# A nanobody against a Bacteroidota ribosomal-protein-alanine N-acetyltransferase

A lone cysteine lies in a strand of this target, a ribosomal-protein-alanine N-acetyltransferase from Bacteroidota, whose sequence here may represent a single domain. The binder was a 114-residue nanobody, numbered sequentially rather than by an antibody scheme. Every structure, and every gain, loss or lack of change described, was computed rather than measured.

Target sequence: MNLPPYDKFPEIDSETIILREIQDDDIKDVVEISFYDAMPALTVENAKEMQDRINLDYQNGSSIHWGIANKQTNQIMGTLGYYRGFDHGIGELGCVLKSEFYGKGFMTTAMKLAAEFGINYMVLQK

Starting nanobody: QVQLQESGGGLVQAGGSLRLSCAASGSVSSIDSMGWYRQAPGKQREFVAISYGDELYYAGSVKGRFTISRDNAKNTVYLQMNSLEPEDTAVYYCNVIRRYFMYWGQGTQVTVSA

This is the structural model for those sequences.
């Protein structure tokens, strides 16, 4: 298997979205979709702390999380990733969109891209 | 996949009460968190109340006036809103977290007139 962390954070794109690293500038835009251990963020500071924990998990090789960004505007529409490590070659995906982006195929597209990355690049058995 | 449907919103005079409901359907086993947020025109969406495990959380502005409760058999969360004030006017959104997925409802309008 080829597991995180990587030398360069892998961006994954399609015609409509790009899965990219969540940056500090994104935090104010992701508060409403931030959670850790199934507890949602209550403040911007919470969301920042949660993102810091997620980044540490990536560095420890137990997760990889992307922002789901609009390809034209770079606006974050949601987040997605593998959360619970990769024991036995199994990756478990999660995804959330801001409610204003529901019903436009973005979640389906994002989950397909991440699953393909997991199978083809990370070599998960899934 | 989880679908959420809010109901119970409407118009009410200041001092009145409303009870919001949000029913979750689809893949609803093992829901971890259910709660309510709200968004007034021109403002950011803000936390109102959350049920997380055995814990309940309330925003300071609603504590003592609003009560969150759940019916786990129906996968439904409720928000009893008492002593409503005009500043409670907003679209109220249901929020559910199950494992690594977060879901939002479409929202229900609450309008509190003076």
């Amino acid at each position: 298997m080829n597991l995180p962390p990587y030398d360069k954070f892998p961006e994954i794109d399609s015609e409509t979205i790009i899965l990219r690293e969540i940056q500090d500038d994104d935090i104010k835009d992701v508060v409403e979709i931030s959670f850790y251990d199934a507890m949602p963020a209550l403040t911007v500071e919470n969301a920042k702390e949660m993102q810091d924990r997620i980044n540490l998990d990536y560095q420890n090789g137990s997760s990889i999380h992307w922002g789901i960004a609009n390809k034209q505007t770079n606006q974050i529409m949601g987040t997605l990733g593998y959360y619970r490590g990769f024991d036995h070659g199994i990756g478990e995906l999660g995804c959330v969109l801001k409610s204003e982006f529901y019903g436009k195929g973005f979640m389906t597209t994002a989950m397909k891209l991440a699953a393909e990355f997991g199978i083809n690049y990370m070599v998960l058995q899934k | 996949q989880v679908q959420l449907q809010e109901s119970g919103g409407g118009l009410v005079q200041a001092g009145g009460s409303l009870r919001l409901s949000c029913a979750a359907s689809g893949s609803v086993s093992s829901i971890d968190s259910m709660g309510w947020y709200r968004q007034a025109p021109g403002k950011q969406r803000e936390f109102v109340a959350i049920s997380y495990g055995d814990e309940l959380y309330y925003a300071g502005s609603v504590k003592g006036r609003f009560t969150i409760s759940r019916d786990n058999a129906k996968n439904t969360v409720y928000l009893q809103m008492n002593s409503l004030e005009p500043e409670d006017t907003a679209v109220y959104y249901c929020n559910v977290i199950r494992r690594y997925f977060m879901y939002w409802g479409q929202g229900t309008q609450v309008t509190v007139s003076a």

The starting nanobody could not be placed reliably on the target. It served as the first working design, and each trial was built on, and compared with, the working design of that moment.

## CDR2 and CDR3

Trial 1, I50W+M102F, underperformed in silico. It put aromatic side chains into both CDR2 and CDR3, but the binding mode remained unresolved, so there were no contacts to explain the result. The starting sequence was kept.

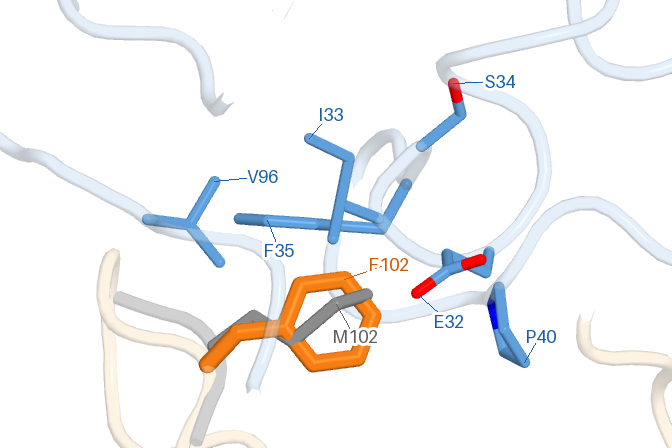
M102F is shown near target Ile33, Phe35 and Val96, with the old side chain gray, the new one orange and target residues blue, as in every close-up. Throughout, dashed lines are the polar contacts of just the one model drawn; the discussion ignores those that don't recur across predictions.

With Y100N+F101W in trial 2, predicted binding was stronger, and the pair was carried forward. A defined complex now emerged. Binder Asn100 lay against target Tyr83, hydrogen-bonded to Arg84 and Glu92, and paired its backbone with that of the cysteine, Cys95. Binder Trp101 rested on target Leu93, Gly94, Cys95 and Met111 and hydrogen-bonded to the Leu93 backbone.

An amide can both donate and accept hydrogen bonds, which suits oppositely charged neighbours, while an indole offers a broad face and an NH donor. Both fits made chemical sense, but their contributions could not be separated.

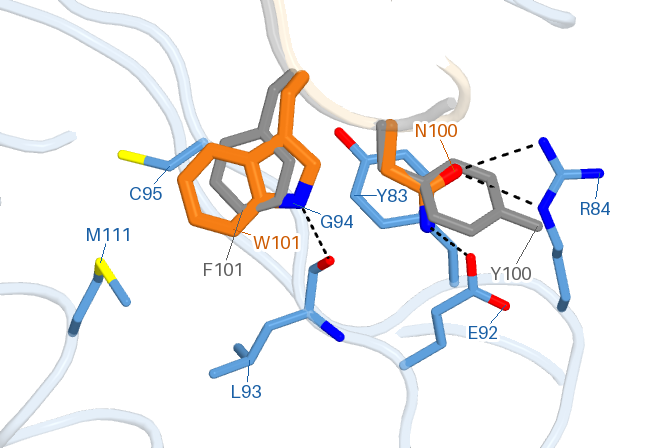
Y100N+F101W is shown with target Tyr83, Arg84, Glu92 to Cys95, and Met111.

## The target loop from Asp37 to Leu42

Trial 3, I50V+Y52M, was expected to be a weaker binder and was dropped. In the working design, binder Ile50 touched target Pro40, while Tyr52 lay across Ala38 and Met39 and hydrogen-bonded to the Asp37 backbone. The variant had no dependable placement. A shorter side chain at 50 or the loss of the phenol at 52 could each have loosened the hold on this loop.

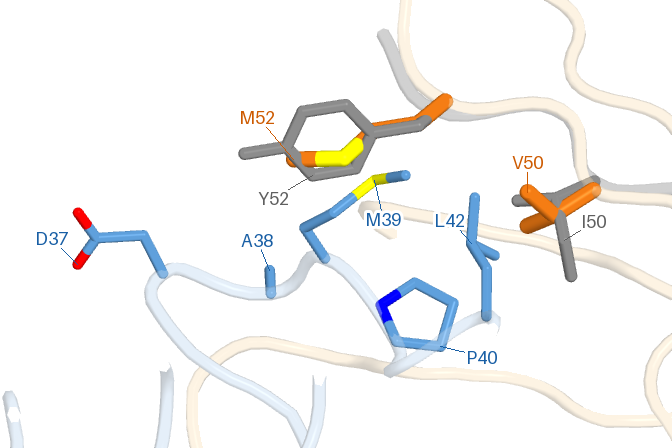
I50V+Y52M is shown against target Asp37 to Pro40 and Leu42.

In trial 4, I50T+Y57H outperformed the working design in silico and replaced it. Binder Thr50 kept the contact with target Pro40 and added Met39, and His57 sat on Met39 and Leu42 as the tyrosine had.

The framework contacts also shifted: binder Tyr37 and Arg45 met target Glu32, and Gln44 hydrogen-bonded to the Lys28 backbone. Binder Tyr37 gave up its bond to the target Ala41 backbone, and Trp101 lost touch with Leu93, though that contact later returned. The smaller side chains may have let the nanobody settle differently.

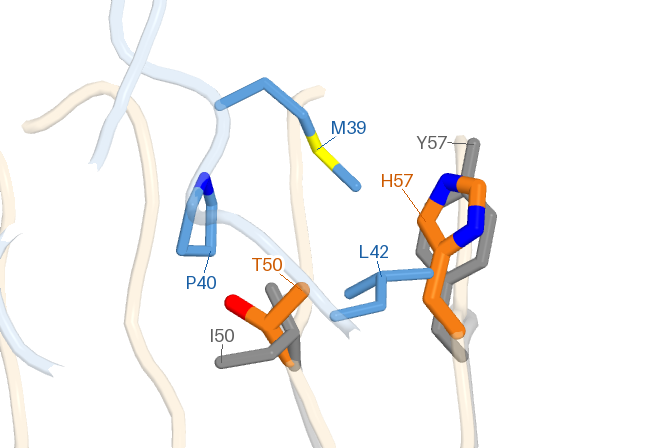
I50T+Y57H is shown with target Met39, Pro40 and Leu42.

Predicted binding was much weaker for D32Y+S33N in trial 5, and these CDR1 substitutions were discarded. Binder Asp32 had rested on target Ala38, which Tyr32 only grazed, although Asn33 met Pro40 more fully than the serine had. The contacts of binder Tyr37 with target Glu32, Gln44 with Lys28, and Thr50 with Met39 disappeared. Extra bulk in CDR1 may have nudged the nanobody out of position.

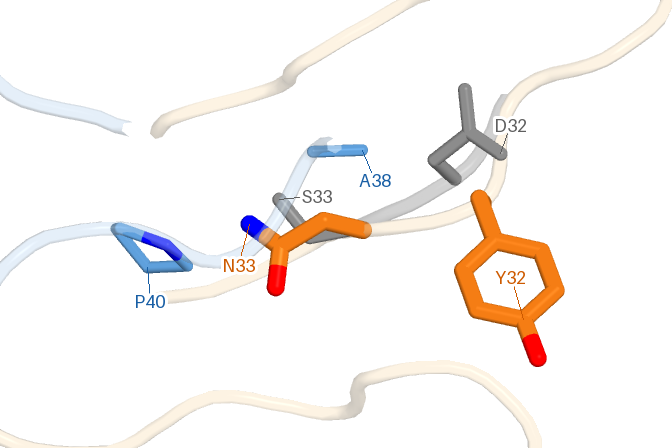
D32Y+S33N is shown beside target Ala38 and Pro40.

## Around target Arg84 and Glu92

R99W, alone in trial 6, underperformed in silico and was not kept. Binder Arg99 had lain against target Arg84 and Glu92, forming a salt bridge with the glutamate. Trp99 merely brushed Phe35, Ala38 and Arg84, and the framework bond from Gln44 to target Lys28 was lost. Removing a positive charge next to Arg84 might have seemed attractive, but the salt bridge and close fit were apparently worth more than any relief from repulsion.

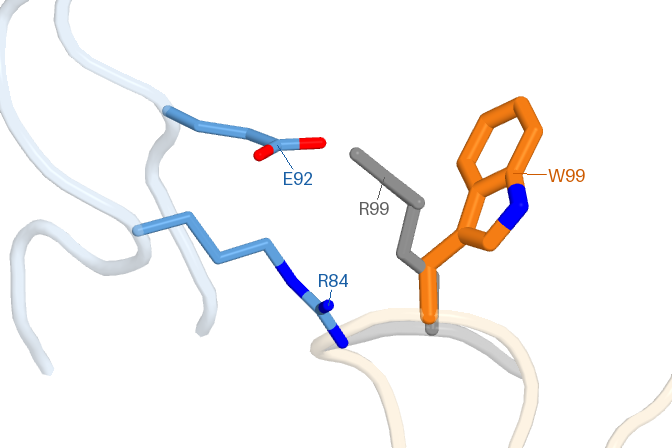
R99W is shown with target Arg84 and Glu92.

Trial 7, T50I+N100F, was expected to be a far weaker binder, leaving the working design unchanged. Binder Phe100 lay against target Tyr83, Arg84 and Glu92 and kept the backbone pairing with Cys95, but its ring could not replace the asparagine's hydrogen bonds. Ile50 touched Pro40 without Met39. The framework partly reverted, as binder Tyr37 left target Glu32 for Ala41 and Gln44 released Lys28. Either substitution could have contributed.

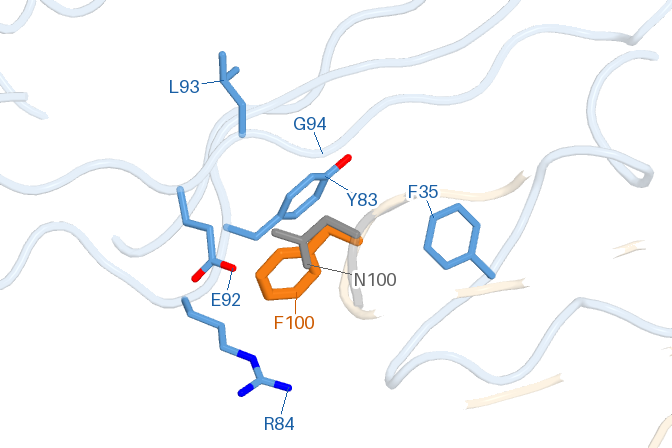
N100F is shown among target Phe35, Tyr83, Arg84 and Glu92 to Gly94.

## Beside target Asp37 and Ala38

G53R made predicted binding stronger in trial 8 and joined the working design. Binder Gly53 had made no lasting contact, whereas Arg53 formed a salt bridge with target Asp37. Binder Thr50 lost target Met39 and His57 lost Leu42, so the new charge pair seemed to outweigh some lost packing. As the only substitution, the arginine could take the credit.

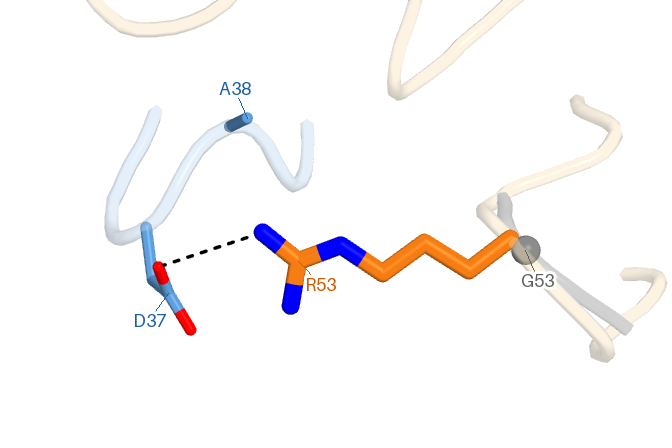
G53R is shown near target Asp37 and Ala38.

Trial 9, S30G+S33A, also outperformed in silico, and both substitutions were retained. The contacts did not explain why. Binder position 30 had no persistent partner before or after, and Ala33 skimmed target Ala38 and Pro40 just as the serine had. Binder Asn100 even lost its packing against target Glu92 and a hydrogen bond to the Leu93 backbone. An effect on the shape of CDR1 was one possibility.

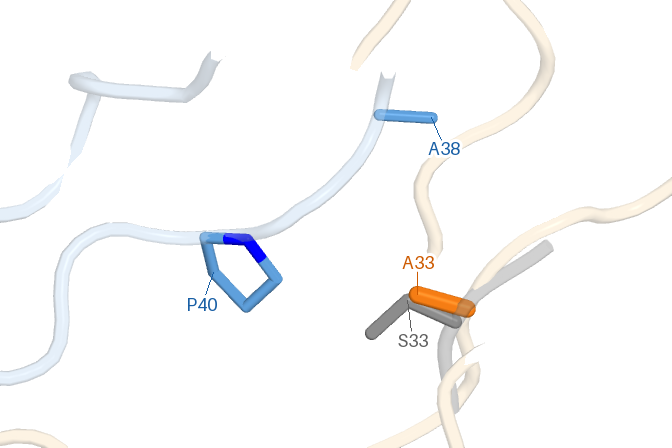
S33A is shown beside target Ala38 and Pro40.

## The target's loop and strand together

Y52F+M102F, in trial 10, underperformed by a wide margin in silico and was set aside. Binder Phe52 still covered target Ala38 and Met39, but had no hydroxyl for the Asp37 backbone. Phe102 met the same hydrophobic patch as the methionine: target Ile33, Phe35 and Val96.

Binder His57 regained target Leu42 and Trp104 reached Ile33, yet Asn100 lost its backbone pairing with Cys95. The added packing apparently did not compensate for the lost hydrogen bonds, and a rigid ring at 102 may have disturbed CDR3.

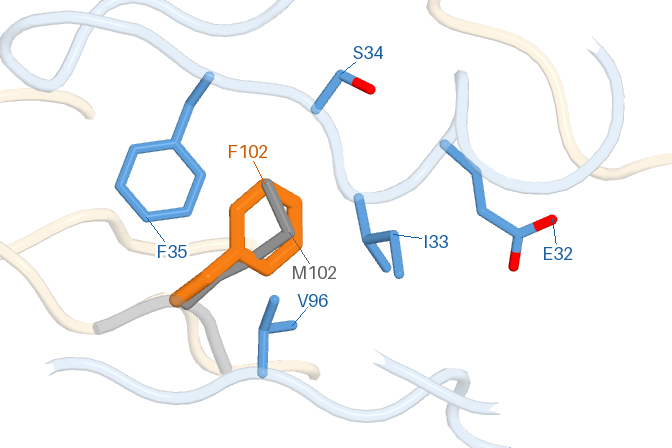
M102F is shown against target Glu32 to Phe35 and Val96.

For Y52L+W101F in trial 11, predicted binding was far weaker, and neither substitution was kept. Binder Leu52 preserved the contacts with target Ala38 and Met39 but not the bond to Asp37. Phe101 stayed on Gly94, Cys95 and Met111 but, being smaller and lacking the indole NH, lost Leu93 altogether. Binder Arg99 no longer lay against target Arg84 and Glu92, though Phe47 gained Pro40. Each substitution had removed a donor to the target backbone, a plausible shared cost.

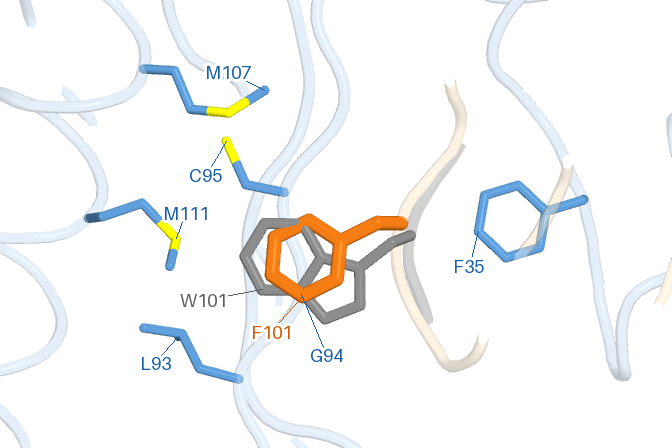
W101F is shown with target Phe35, Leu93 to Cys95, Met107 and Met111.

Trial 12, Y52M+M102I, was expected to bind much more weakly and was rejected. No reliable complex was obtained, so the new contacts were unknown. Methionine could not have supplied the hydroxyl of binder Tyr52, and a branched isoleucine may have fitted target Ile33, Phe35 and Val96 less well than the flexible Met102.

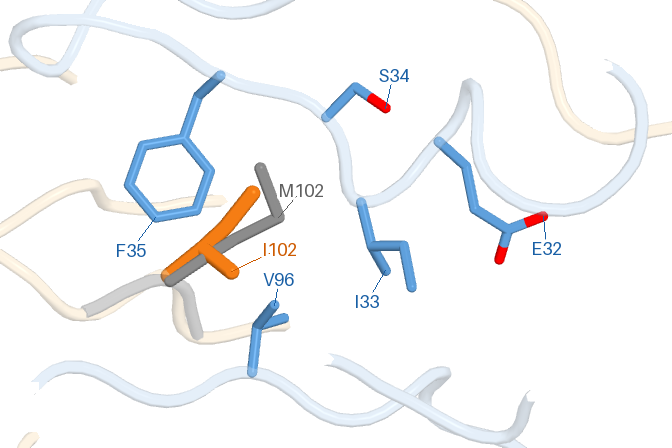
M102I is shown near target Ile33, Phe35 and Val96, with the variant superimposed on the working design's pose.

In trial 13, R53N+N100W underperformed heavily in silico, and the working design stood. Binder Asn53, short and neutral, lost the salt bridge to target Asp37 and found no other steady partner. Trp100 lay on Tyr83, Arg84 and Glu92 and kept hydrogen bonds to Glu92 and the Cys95 backbone, but not to Arg84. Binder Arg99 lost its packing on that same charged pair, suggesting that the indole crowded its neighbour.

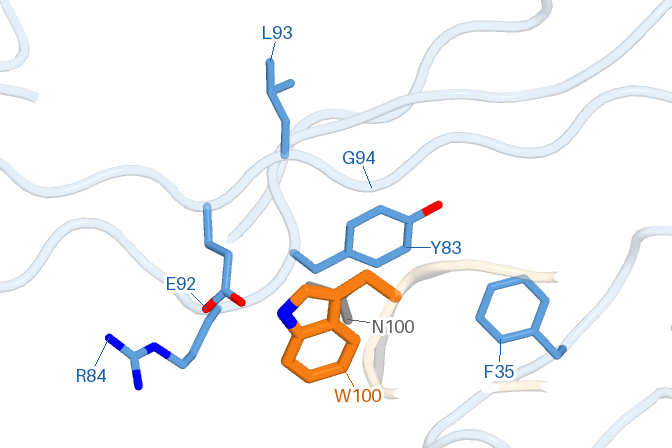
N100W is shown among target Phe35, Tyr83, Arg84 and Glu92 to Gly94.

Predicted binding was weaker with Y52L+R53K in trial 14, and the pair was dropped. Binder Leu52 again touched target Ala38 and Met39 without bonding to the Asp37 backbone. Lys53 kept the positive charge but formed no stable contact, and binder Gln44 lost target Lys28. Charge alone did not preserve the salt bridge here, perhaps because it needed arginine's reach or the support of Tyr52.

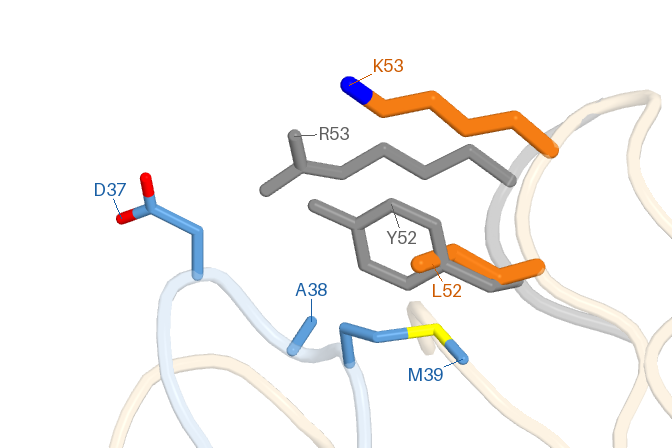
Y52L+R53K is shown against target Asp37, Ala38 and Met39.

Trial 15 restored the original CDR3 residues with N100Y+W101F; it was expected to be a much weaker binder and was not adopted. Binder Tyr100 lay on target Tyr83, Arg84 and Glu92 but made none of the asparagine's hydrogen bonds, including the pairing with Cys95. Phe101 again lost Leu93, and Arg99 its packing on Arg84 and Glu92. A new bond from binder Arg53 to the target Asp37 backbone did not make up the difference, so the CDR3 pair still mattered after the intervening changes.

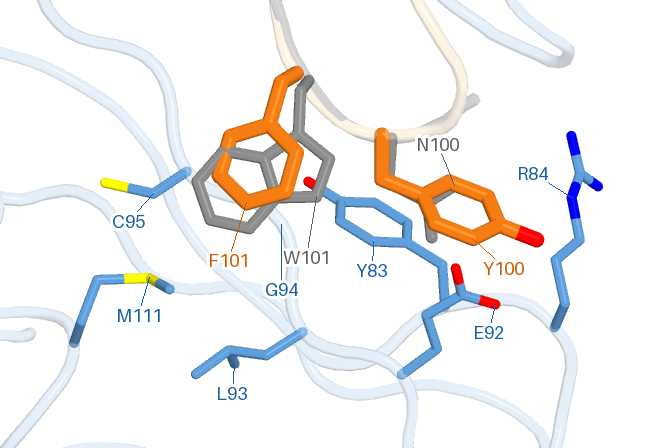
N100Y+W101F is shown with target Tyr83, Arg84, Glu92 to Cys95, and Met111.

## Target Pro40 and the CDR3 contacts

On its own, T50P made predicted binding far weaker in trial 16 and was discarded. Binder Thr50 had rested on target Pro40, whereas the proline only grazed Pro40 and Leu42. Binder Tyr37 and Arg45 both left target Glu32, and Gln44 left Lys28. Proline lacks a backbone NH and restricts the chain, so it may have distorted the base of CDR2 and shifted the adjoining framework.

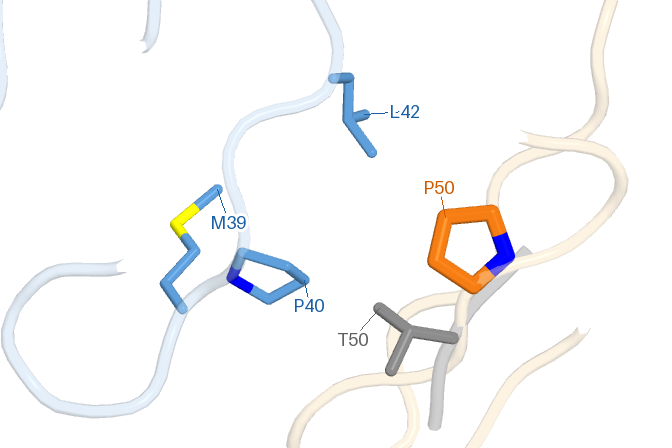
T50P is shown beside target Met39, Pro40 and Leu42.

T50I+N100L, in trial 17, underperformed markedly in silico and was not carried forward. The variant could not be positioned with confidence. Leucine is close to asparagine in size but cannot hydrogen-bond to target Arg84 and Glu92, which hinted that polarity mattered at binder position 100. The accompanying isoleucine at 50 prevented a firm conclusion.

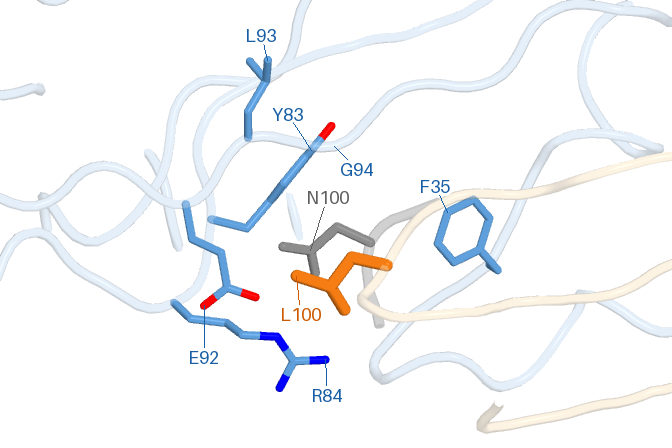
N100L is shown near target Tyr83, Arg84 and Glu92, with the variant overlaid on the working design's pose.

With N100F+W101N in trial 18, predicted binding was much weaker, so the working design stayed. The binding mode again became uncertain. The pair reversed the order of amide and aromatic, presumably offering a nonpolar ring to target Arg84 and Glu92 and a small polar group to the surface around Gly94, Cys95 and Met111.

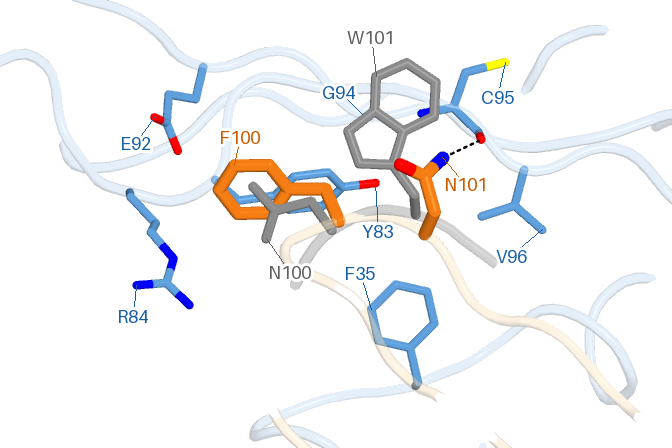
N100F+W101N is shown with target Tyr83, Arg84, Glu92 and Gly94 to Val96.

Trial 19, A33S+I97V, was expected to be a far weaker binder and was rejected. Locally, little changed: binder Ser33 skimmed target Ala38 and Pro40, and Val97 kept the isoleucine's contacts with Phe35, Ala38 and Pro40. Binder Tyr52 and Arg53 gained hydrogen bonds to target Asp37, and Tyr37 gained one to Ala41, but the framework lost Glu32 and Lys28. A shorter side chain at 97 or the restored hydroxyl at 33 may have shifted the whole nanobody, though the local contacts could not tell which.

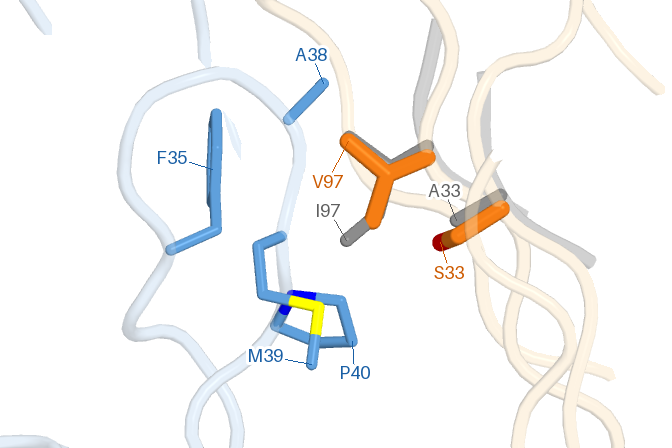
A33S+I97V is shown against target Phe35, Ala38, Met39 and Pro40.

## The whole interface

The best design was the one from trial 9, carrying S30G+S33A+I50T+G53R+Y57H+Y100N+F101W. Its predicted binding was far stronger than that of the starting nanobody, and its interface was modelled with confidence.

Final nanobody: QVQLQESGGGLVQAGGSLRLSCAASGSVSGIDAMGWYRQAPGKQREFVATSYRDELHYAGSVKGRFTISRDNAKNTVYLQMNSLEPEDTAVYYCNVIRRNWMYWGQGTQVTVSA

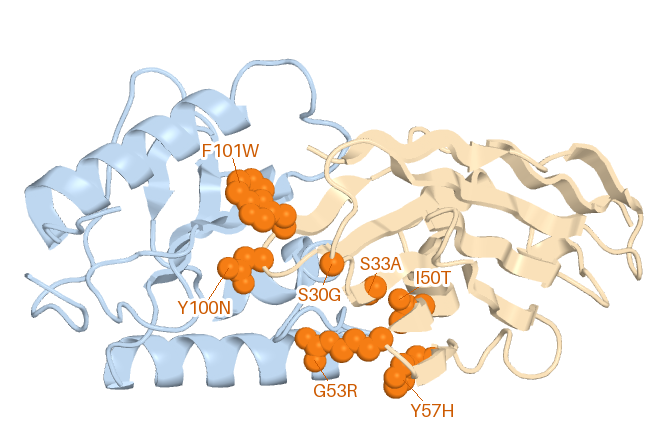
The final complex is shown with the target pale blue, the binder pale orange and the side chains that differ from the start as orange spheres.

In CDR3, the predictions favored Arg99 for its salt bridge to target Glu92, a compact polar Asn100 bonding to Arg84, Glu92 and the Cys95 backbone, and Trp101 covering Leu93 to Cys95 and Met111. Hydrophobic binder residues flanked these, with Ile97 on target Phe35, Ala38 and Pro40, and Met102 on Ile33, Phe35 and Val96.

In CDR2, they favored Thr50 on target Pro40, the hydroxyl-bearing ring of Tyr52 along Asp37 to Met39, Arg53 paired with Asp37, and His57 on Met39. Small residues were preferred at binder positions 30 and 33, and the framework added support around target Lys28 and Glu32.

The predictions argued against tryptophan at binder position 99 and proline at 50, each tested alone. From paired substitutions, they also disfavored aromatic or nonpolar residues at 100, smaller ones at 101, replacement of Tyr52, Arg53 or Met102, and added bulk in CDR1. Overall, they favored keeping the hydrogen bonds and salt bridges over trading them for more hydrophobic surface.